Editing a nanobody against a nitrogenase cofactor biosynthesis protein

The target is dinitrogenase iron-molybdenum cofactor biosynthesis protein.

Target sequence: MKIGIPTMGDSGLDEQVSHHFGRAPTFTIVNADTDELRIVPNTSEHQGGSGKPPELMAENDVDIMLCSNLGPRAIKMFEDIGIEVYTGADGTVEETLESWRSGELSEATDRDACRQHRHG

Starting nanobody, numbered sequentially along the chain: EVQLVESGGGVVQPGGSLRLSCVASRITGGMGSMAWYRQTPGNQRDWLATILVRGPTDYADSVKGRFTVSRDNAKNTVYLQMNSLRPEDTALYYCRDARRNYWGQGTLVTVSS

The two are predicted to dock like this:
Amino acid sequence: MKIGIPTMGDSGLDEQVSHHFGRAPTFTIVNADTDELRIVPNTSEHQGGSGKPPELMAENDVDIMLCSNLGPRAIKMFEDIGIEVYTGADGTVEETLESWRSGELSEATDRDACRQHRHG
Amino acid sequence: EVQLVESGGGVVQPGGSLRLSCVASRITGGMGSMAWYRQTPGNQRDWLATILVRGPTDYADSVKGRFTVSRDNAKNTVYLQMNSLRPEDTALYYCRDARRNYWGQGTLVTVSS
């Protein structure tokens, strides 16, 4: 399993999660099977758009994203390419991985959230 | 409302095997990513394994190679196959649906001679 996290730099497990998904300077990709980390520059930031980060994650075989927050459009883009999204990531990469594993982060889904809102 | 019901717990000797099941009912749109946890009295829940909707899995080091998580989306069921059981595996076992942040009530596993 490969886990993608928007990050502020290249400090690995100690690096801070970026709260600006599309404008994060880097993505940290964790291979949960091997514990290896890879730091990927966010090239989409240099072009002024956010439409490339989901494609960049797919090119790196990312299975899930752990993000601070995401809008419905970004969630849908990830879902369309088969990448699951969790929100509520904060602090370091290591703290975020621990929160995800401990069940403190919830999967964000546009379909599930829309159904709940439309009931009311 | 969503309900998660764990089953398959029981008493087993060291080195034995058990298969736990978690059935989701009253669920619309299917199960999300599912995970297994265990808890001993006075301690926090320990994460054991996660299975994503599309099939990728992750395991805690303490169970990797001994436990296998799987899912049957047609039956809204997730399984935990536990092999080579040890006395330290004695715990209350829970499943969780990450899409709805929902937990089951647990099934007890006791490993003793």

All structures and binding outcomes here come from computation rather than experiment.

1. Does changing Leu52 to Val in the binder's CDR2 leave predicted affinity intact? Result: No, it drops sharply, and the starting design remains the running best. Leu52 rests against the target's Met1, Asp63, Ile64 and Glu84, whereas the variant has no reliable modelled placement. Valine is shorter and branches closer to the backbone, so it probably cannot fill the same space.

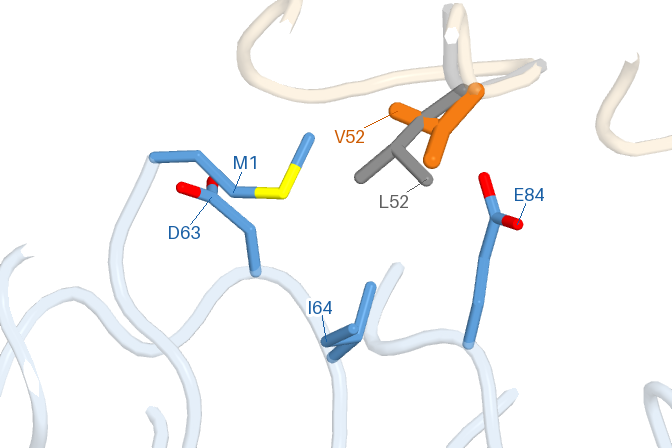
Leu52 to Val, overlaid on the earlier pose near target Met1, Asp63, Ile64 and Glu84, with the old side chain gray, the new one orange and target residues blue. Throughout, dashed lines are the polar contacts of just the one model drawn; the text goes by what most predictions agree on, which may be fewer bonds.

2. Would the binder be expected to bind better or worse after changing Pro56 to Arg in CDR2? Result: Far worse, so the edit is dropped. Pro56 lies against the target's Met1 and Asp63. Arginine could in principle pair with that aspartate, but no convincing complex emerges. Its large charged tip may be hard to accommodate here.

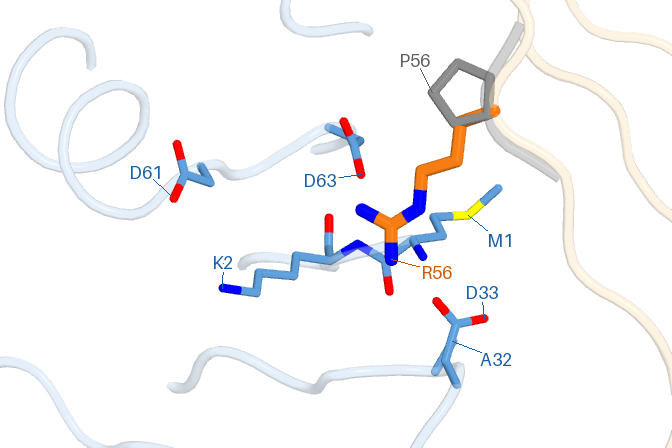
Pro56 to Arg, overlaid on the earlier pose near target Met1, Asp33, Asp61 and Asp63.

3. Is the Ala98 to Ser variant, in CDR3, worth synthesizing for tighter binding? Result: Likely yes, since predicted binding improves, and it becomes the running best. Alanine only touches the target's Tyr86, while serine forms a hydrogen bond with it. The added hydroxyl appears to give the tyrosine a polar partner with little extra bulk.

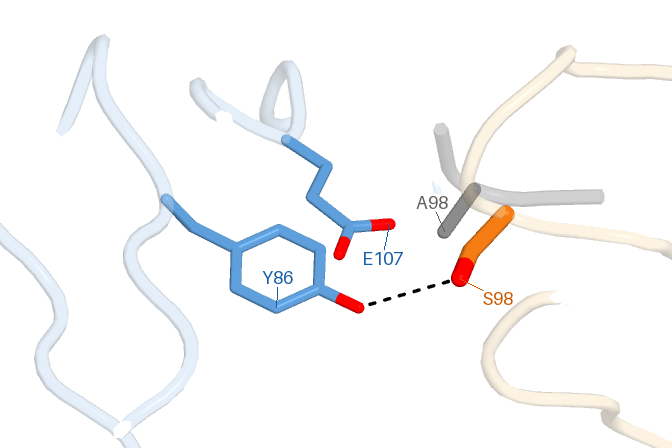
Ala98 to Ser, with target Tyr86 and Glu107.

4. Is the computed effect of Ser33 to Arg, in CDR1, enhancing, neutral or detrimental? Result: Strongly detrimental, and serine stays. Ser33 hydrogen bonds to the target's Glu84, but with arginine the model cannot place the binder confidently. Although the charge suits a glutamate, such a long side chain probably lacks room.

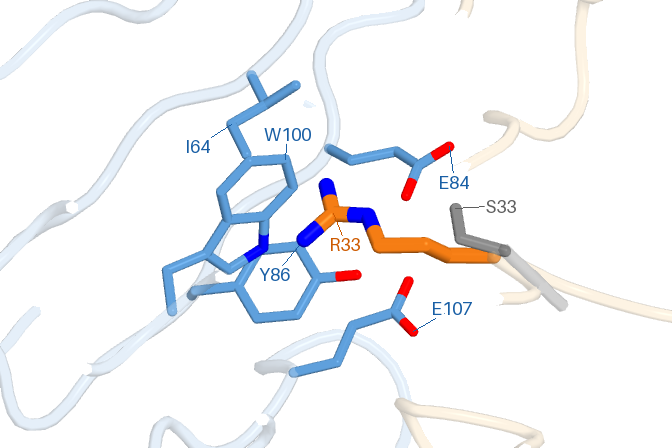
Ser33 to Arg, overlaid on the earlier pose near target Glu84, Tyr86, Trp100 and Glu107.

5. What is the predicted binding verdict on Val53 to Arg in CDR2? Result: Favorable, and this variant is the new running best, carrying Ser98 with it. Val53 hydrogen bonds through its backbone to the target's Glu84. Arginine keeps that bond, lies along Glu84 and adds salt bridges to both Glu84 and Glu107. From this position, a long positive side chain seems well placed to reach both acids.

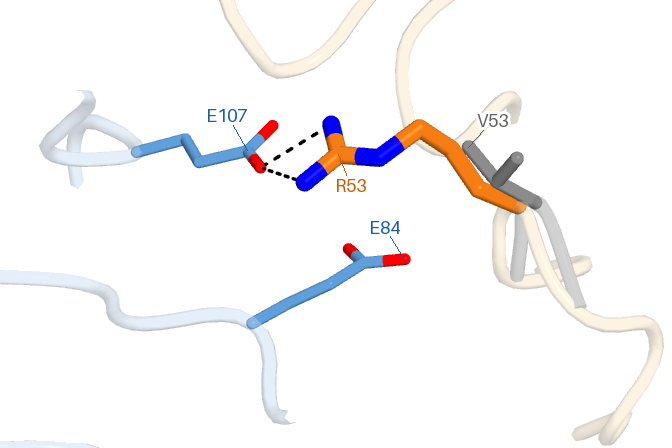
Val53 to Arg, with target Glu84 and Glu107.

6. Does predicted affinity survive changing the binder's Arg53 to Tyr? Result: No, it falls steeply, and Arg53 is retained. Tyrosine cannot form salt bridges with the target's Glu84 and Glu107, and the variant finds no dependable binding position. Lost charge is unlikely to be the whole reason, because valine docks without it. The rigid ring may also fit poorly.

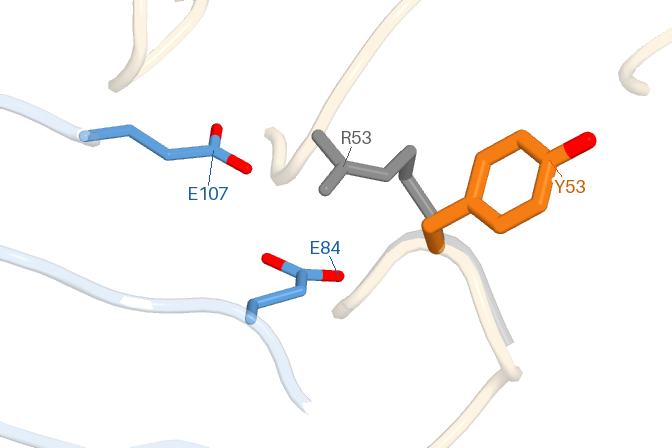
Arg53 to Tyr, overlaid on the earlier pose near target Glu84 and Glu107.

7. Should the binder bind better or worse after changing Arg54 to Lys in CDR2? Result: Neither, as predicted binding is similar, and the running best stands. Arginine touches the target's Gly82 and hydrogen bonds to its backbone. Lysine keeps the touch but loses the bond, which suggests that this bond contributes little.

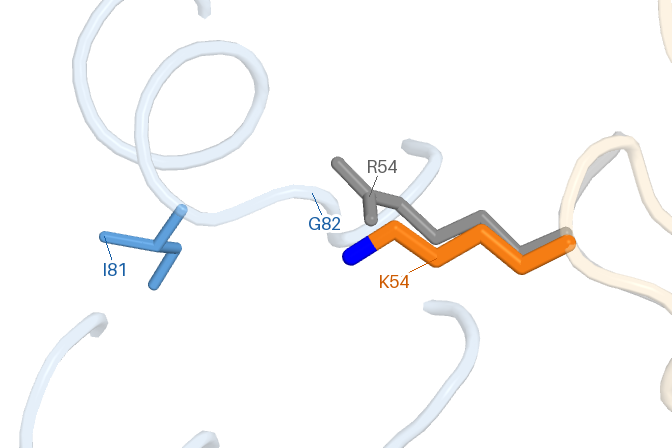
Arg54 to Lys, with target Ile81 and Gly82.

8. Does the Thr50 to Met variant, in CDR2, merit synthesis if the goal is tighter binding? Result: No, it is predicted to bind worse and is set aside. Both residues sit against the target's Trp100. The variant even gains hydrogen bonds, from binder Arg96 to the target's Leu105 backbone and between the backbones of binder Ser98 and target Glu107. The contacts do not explain the decline.

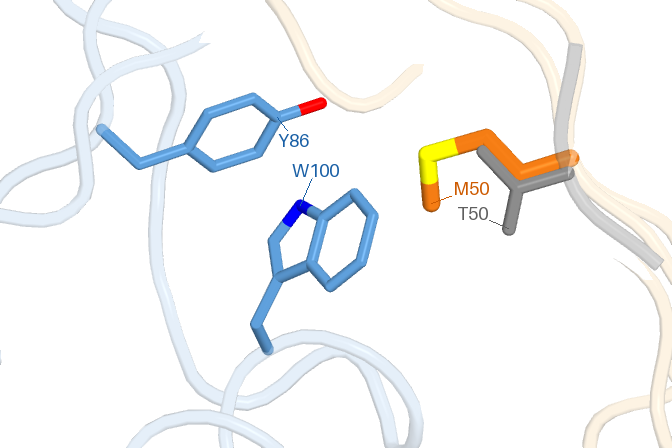
Thr50 to Met, with target Tyr86 and Trp100.

9. How does the binder's Asp58 to Phe, in CDR2, classify for predicted affinity? Result: Strongly detrimental, so it is not kept. Asp58 touches the target's Met1 and Ala32 and forms a salt bridge with its Arg101. Phenylalanine instead leans on target Trp100 and Arg101, and the binder shifts. Binder Ser33 loses its bond to Glu84 and gains a backbone bond to Glu107, while framework Tyr37 trades its bond to the target's Arg101 backbone for one to Ser102. The bulky ring seems to push the interface into a poorer arrangement.

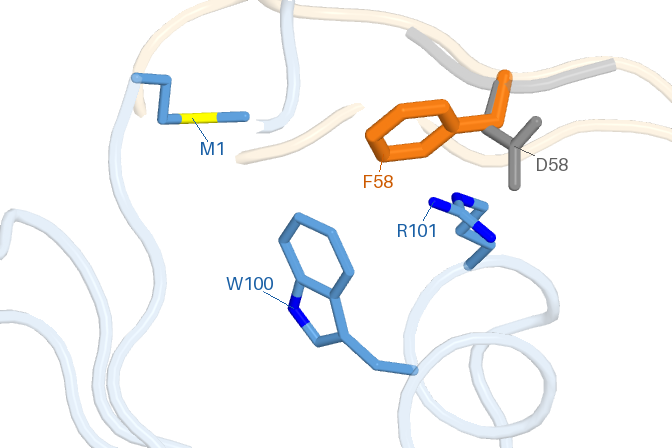
Asp58 to Phe, with the old binder overlaid on the new pose near target Met1, Trp100 and Arg101.

10. What is the computed verdict on the binder's Thr50 to Gly? Result: Very unfavorable, and threonine stays. Glycine has no side chain to meet the target's Trp100 and makes the backbone more flexible, and no trustworthy complex is modelled. Since methionine also does worse, this position appears to prefer a compact side chain of about threonine's size.

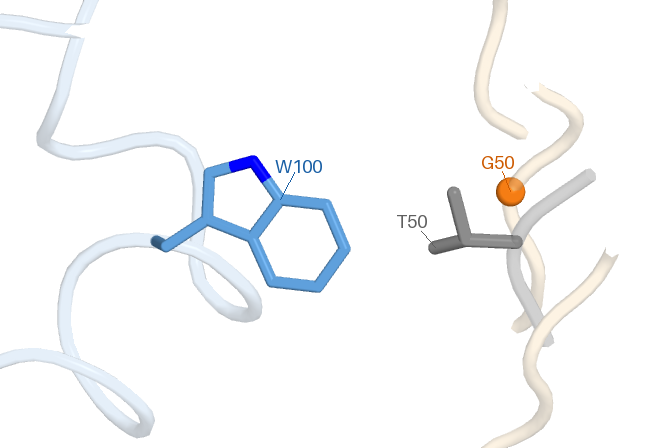
Thr50 to Gly, with target Trp100.

11. Do the binder edits Arg53 to Val, Asp58 to Ser, Arg100 to Tyr and Asn101 to Asp together leave predicted affinity intact? Result: No, it drops, and none is carried forward. Val53 keeps the backbone bond to target Glu84 but loses both salt bridges. Ser58 still touches target Met1 but gives up Ala32 and the salt bridge to Arg101. The two CDR3 positions, 100 and 101, make no lasting contact before or after, and binder Lys64 gains a bond to the target's Asp33 backbone. The lost charge pairs are a plausible cause, though no single edit is isolated.

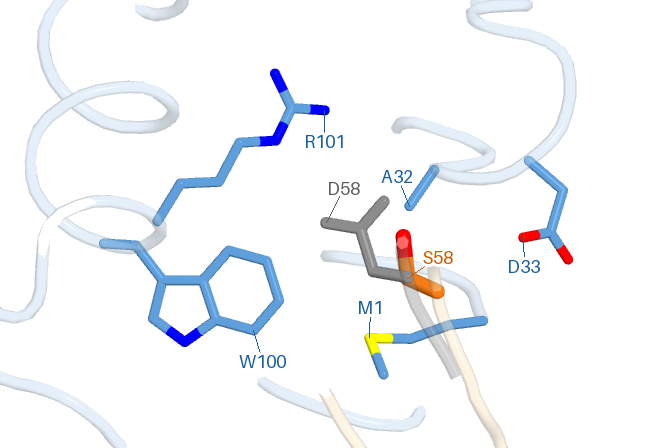
Asp58 to Ser, with target Met1, Ala32, Asp33, Trp100 and Arg101.

12. Is binding expected to be better or worse with the binder edits Arg53 to Val, Pro56 to Lys, Asp58 to Ser and Asn101 to Asp? Result: Worse, and the running best holds. The salt bridges from positions 53 and 58 again disappear, and Asp101 stays clear of the target. Lys56 leaves target Met1 and forms a salt bridge with Asp63, so a positive charge can fit here. Binder Leu52 loses touch with Asp63, and Ser98 loses its bond to target Tyr86 while gaining a backbone bond with Glu107. The gains apparently do not cover the losses.

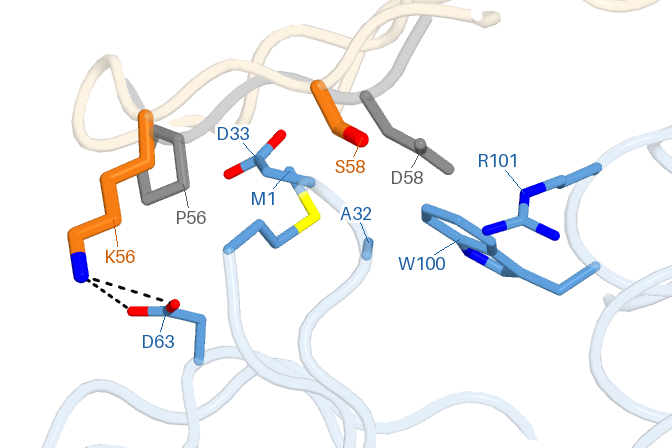
Asp58 to Ser and Pro56 to Lys, with target Met1, Ala32, Asp63 and Arg101.

13. Is the binder's Leu52 to Phe variant worth making for tighter binding? Result: No, it is predicted to bind far worse and is discarded. Leucine's contacts with the target's Met1, Asp63, Ile64 and Glu84 give way to an uncertain placement. With the smaller valine also faring badly, the site seems to select for shape as well as hydrophobicity.

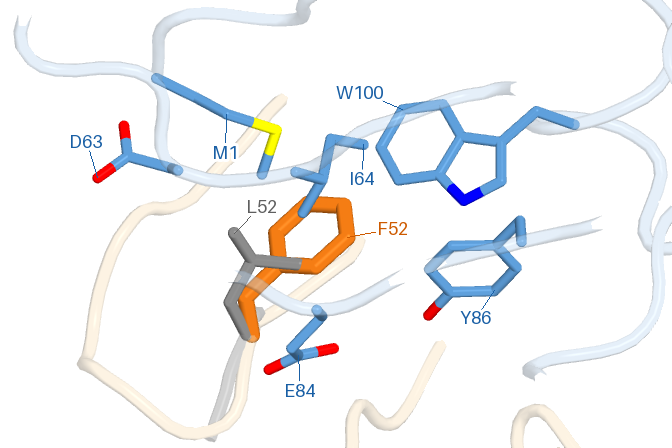
Leu52 to Phe, overlaid on the earlier pose near target Met1, Asp63, Ile64 and Glu84.

14. Are the binder edits Leu52 to Gly, Arg53 to Val, Asp58 to Ser and Ser98 to Ile together enhancing, neutral or detrimental? Result: Strongly detrimental in the prediction, with no credible docking, and all are dropped. They remove the leucine side chain, the charges that pair with target Glu84, Glu107 and Arg101, and the hydroxyl that bonds to Tyr86. Gly52 is a likely contributor, given the other results at that position, but the effects cannot be separated.

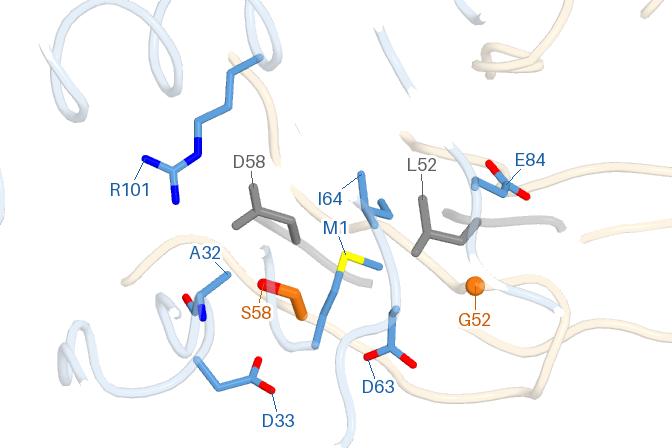
Asp58 to Ser and Leu52 to Gly, with target Met1, Asp63, Ile64, Glu84 and Arg101.

15. What is the predicted verdict on the binder edits Gly30 to Ser, Ser33 to Ala, Pro56 to Lys and Asp58 to Ser? Result: Indifferent, so the running best is unchanged. Position 30 in CDR1 has no stable contact either way. Ala33 loses serine's bonds to target Glu84 and Tyr86 but bonds to Glu107 through its backbone. Lys56 pairs with target Asp63, while Ser58 forfeits the Arg101 salt bridge. Binder Leu52 loses some packing as Tyr37, Arg54 and Arg96 gain contacts. Neither Ser33 nor Asp58 appears indispensable in this combination, which, unlike variants 11 and 12, retains Arg53.

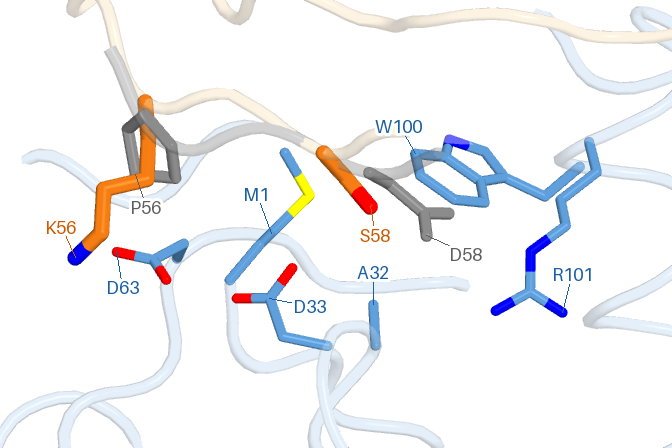
Asp58 to Ser and Pro56 to Lys, with target Met1, Asp33, Asp63 and Arg101.

16. Does predicted affinity hold after the binder edits Met31 to Ile, Arg54 to Lys, Pro56 to Val and Arg100 to Phe? Result: It actually rises, and all four join the running best. Position 54 moves from the target's Gly82 to a salt bridge with Asp63, and Val56 preserves proline's contacts with Met1 and Asp63. Positions 31 and 100 have no persistent contact before or after. Binder Ser98 gains a backbone bond with target Glu107, while Leu52 and Arg53 shed some packing. The new salt bridge may help, but Lys54 alone was neutral, so the credit belongs to the combination.

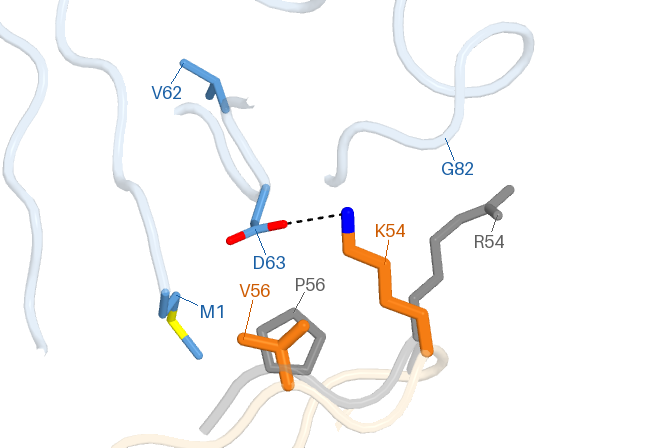
Arg54 to Lys and Pro56 to Val, with target Met1, Val62, Asp63 and Gly82.

17. Would the binder be predicted to bind better or worse after changing Ser33 to Ile? Result: Worse, so serine remains. Isoleucine replaces the hydrogen bond to target Glu84 with packing against Glu84, Tyr86 and Glu107. Binder Leu52 and Arg53 regain some packing, but Thr50 loses target Trp100, Ser98 loses a bond to Glu107, and Arg53 comes close to the target's like-charged Arg111. A larger, nonpolar side chain seems to crowd this polar spot and disturb its neighbors.

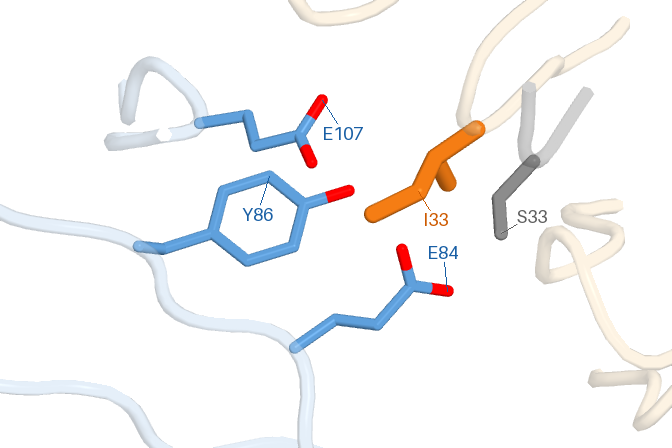
Ser33 to Ile, with target Glu84, Tyr86 and Glu107.

The best design overall is variant 16, which has a confidently modelled interface and is predicted to bind far better than the start. It carries Met31 to Ile, Val53 to Arg, Arg54 to Lys, Pro56 to Val, Ala98 to Ser and Arg100 to Phe.

Final sequence: EVQLVESGGGVVQPGGSLRLSCVASRITGGIGSMAWYRQTPGNQRDWLATILRKGVTDYADSVKGRFTVSRDNAKNTVYLQMNSLRPEDTALYYCRDSRFNYWGQGTLVTVSS

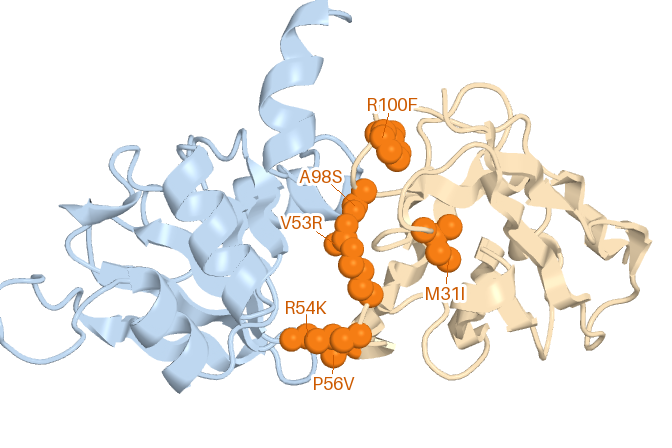
The whole final complex, with the target pale blue, the binder pale orange and side chains that differ from the start as orange spheres.

What does this target want from a binder? The predictions favor closely fitted packing from Leu52 against the target's Met1 and Ile64, and from Thr50 against its Trp100. They favor a long positive side chain at binder position 53, where arginine reaches target Glu84 and Glu107, and small polar residues at 33 and 98, where serines bond to Glu84 and Tyr86 respectively. Binder Lys54 and Val56 suit the area around target Asp63 as part of a combination. Asp58 pairs with target Arg101, though serine is tolerated there alongside other edits. Binder Tyr37, Trp47 and Arg96 meet the target from Arg101 to Gly103, and Arg99 lies against Glu107 and Thr109, but these four were never varied.

The predictions argue against making binder positions 50 or 52 larger or smaller, against bulk at 33, against the aromatic rings tried at 53 and 58, and against arginine at 56. Positive charge appears to help only where the side chain has room to reach an acidic partner.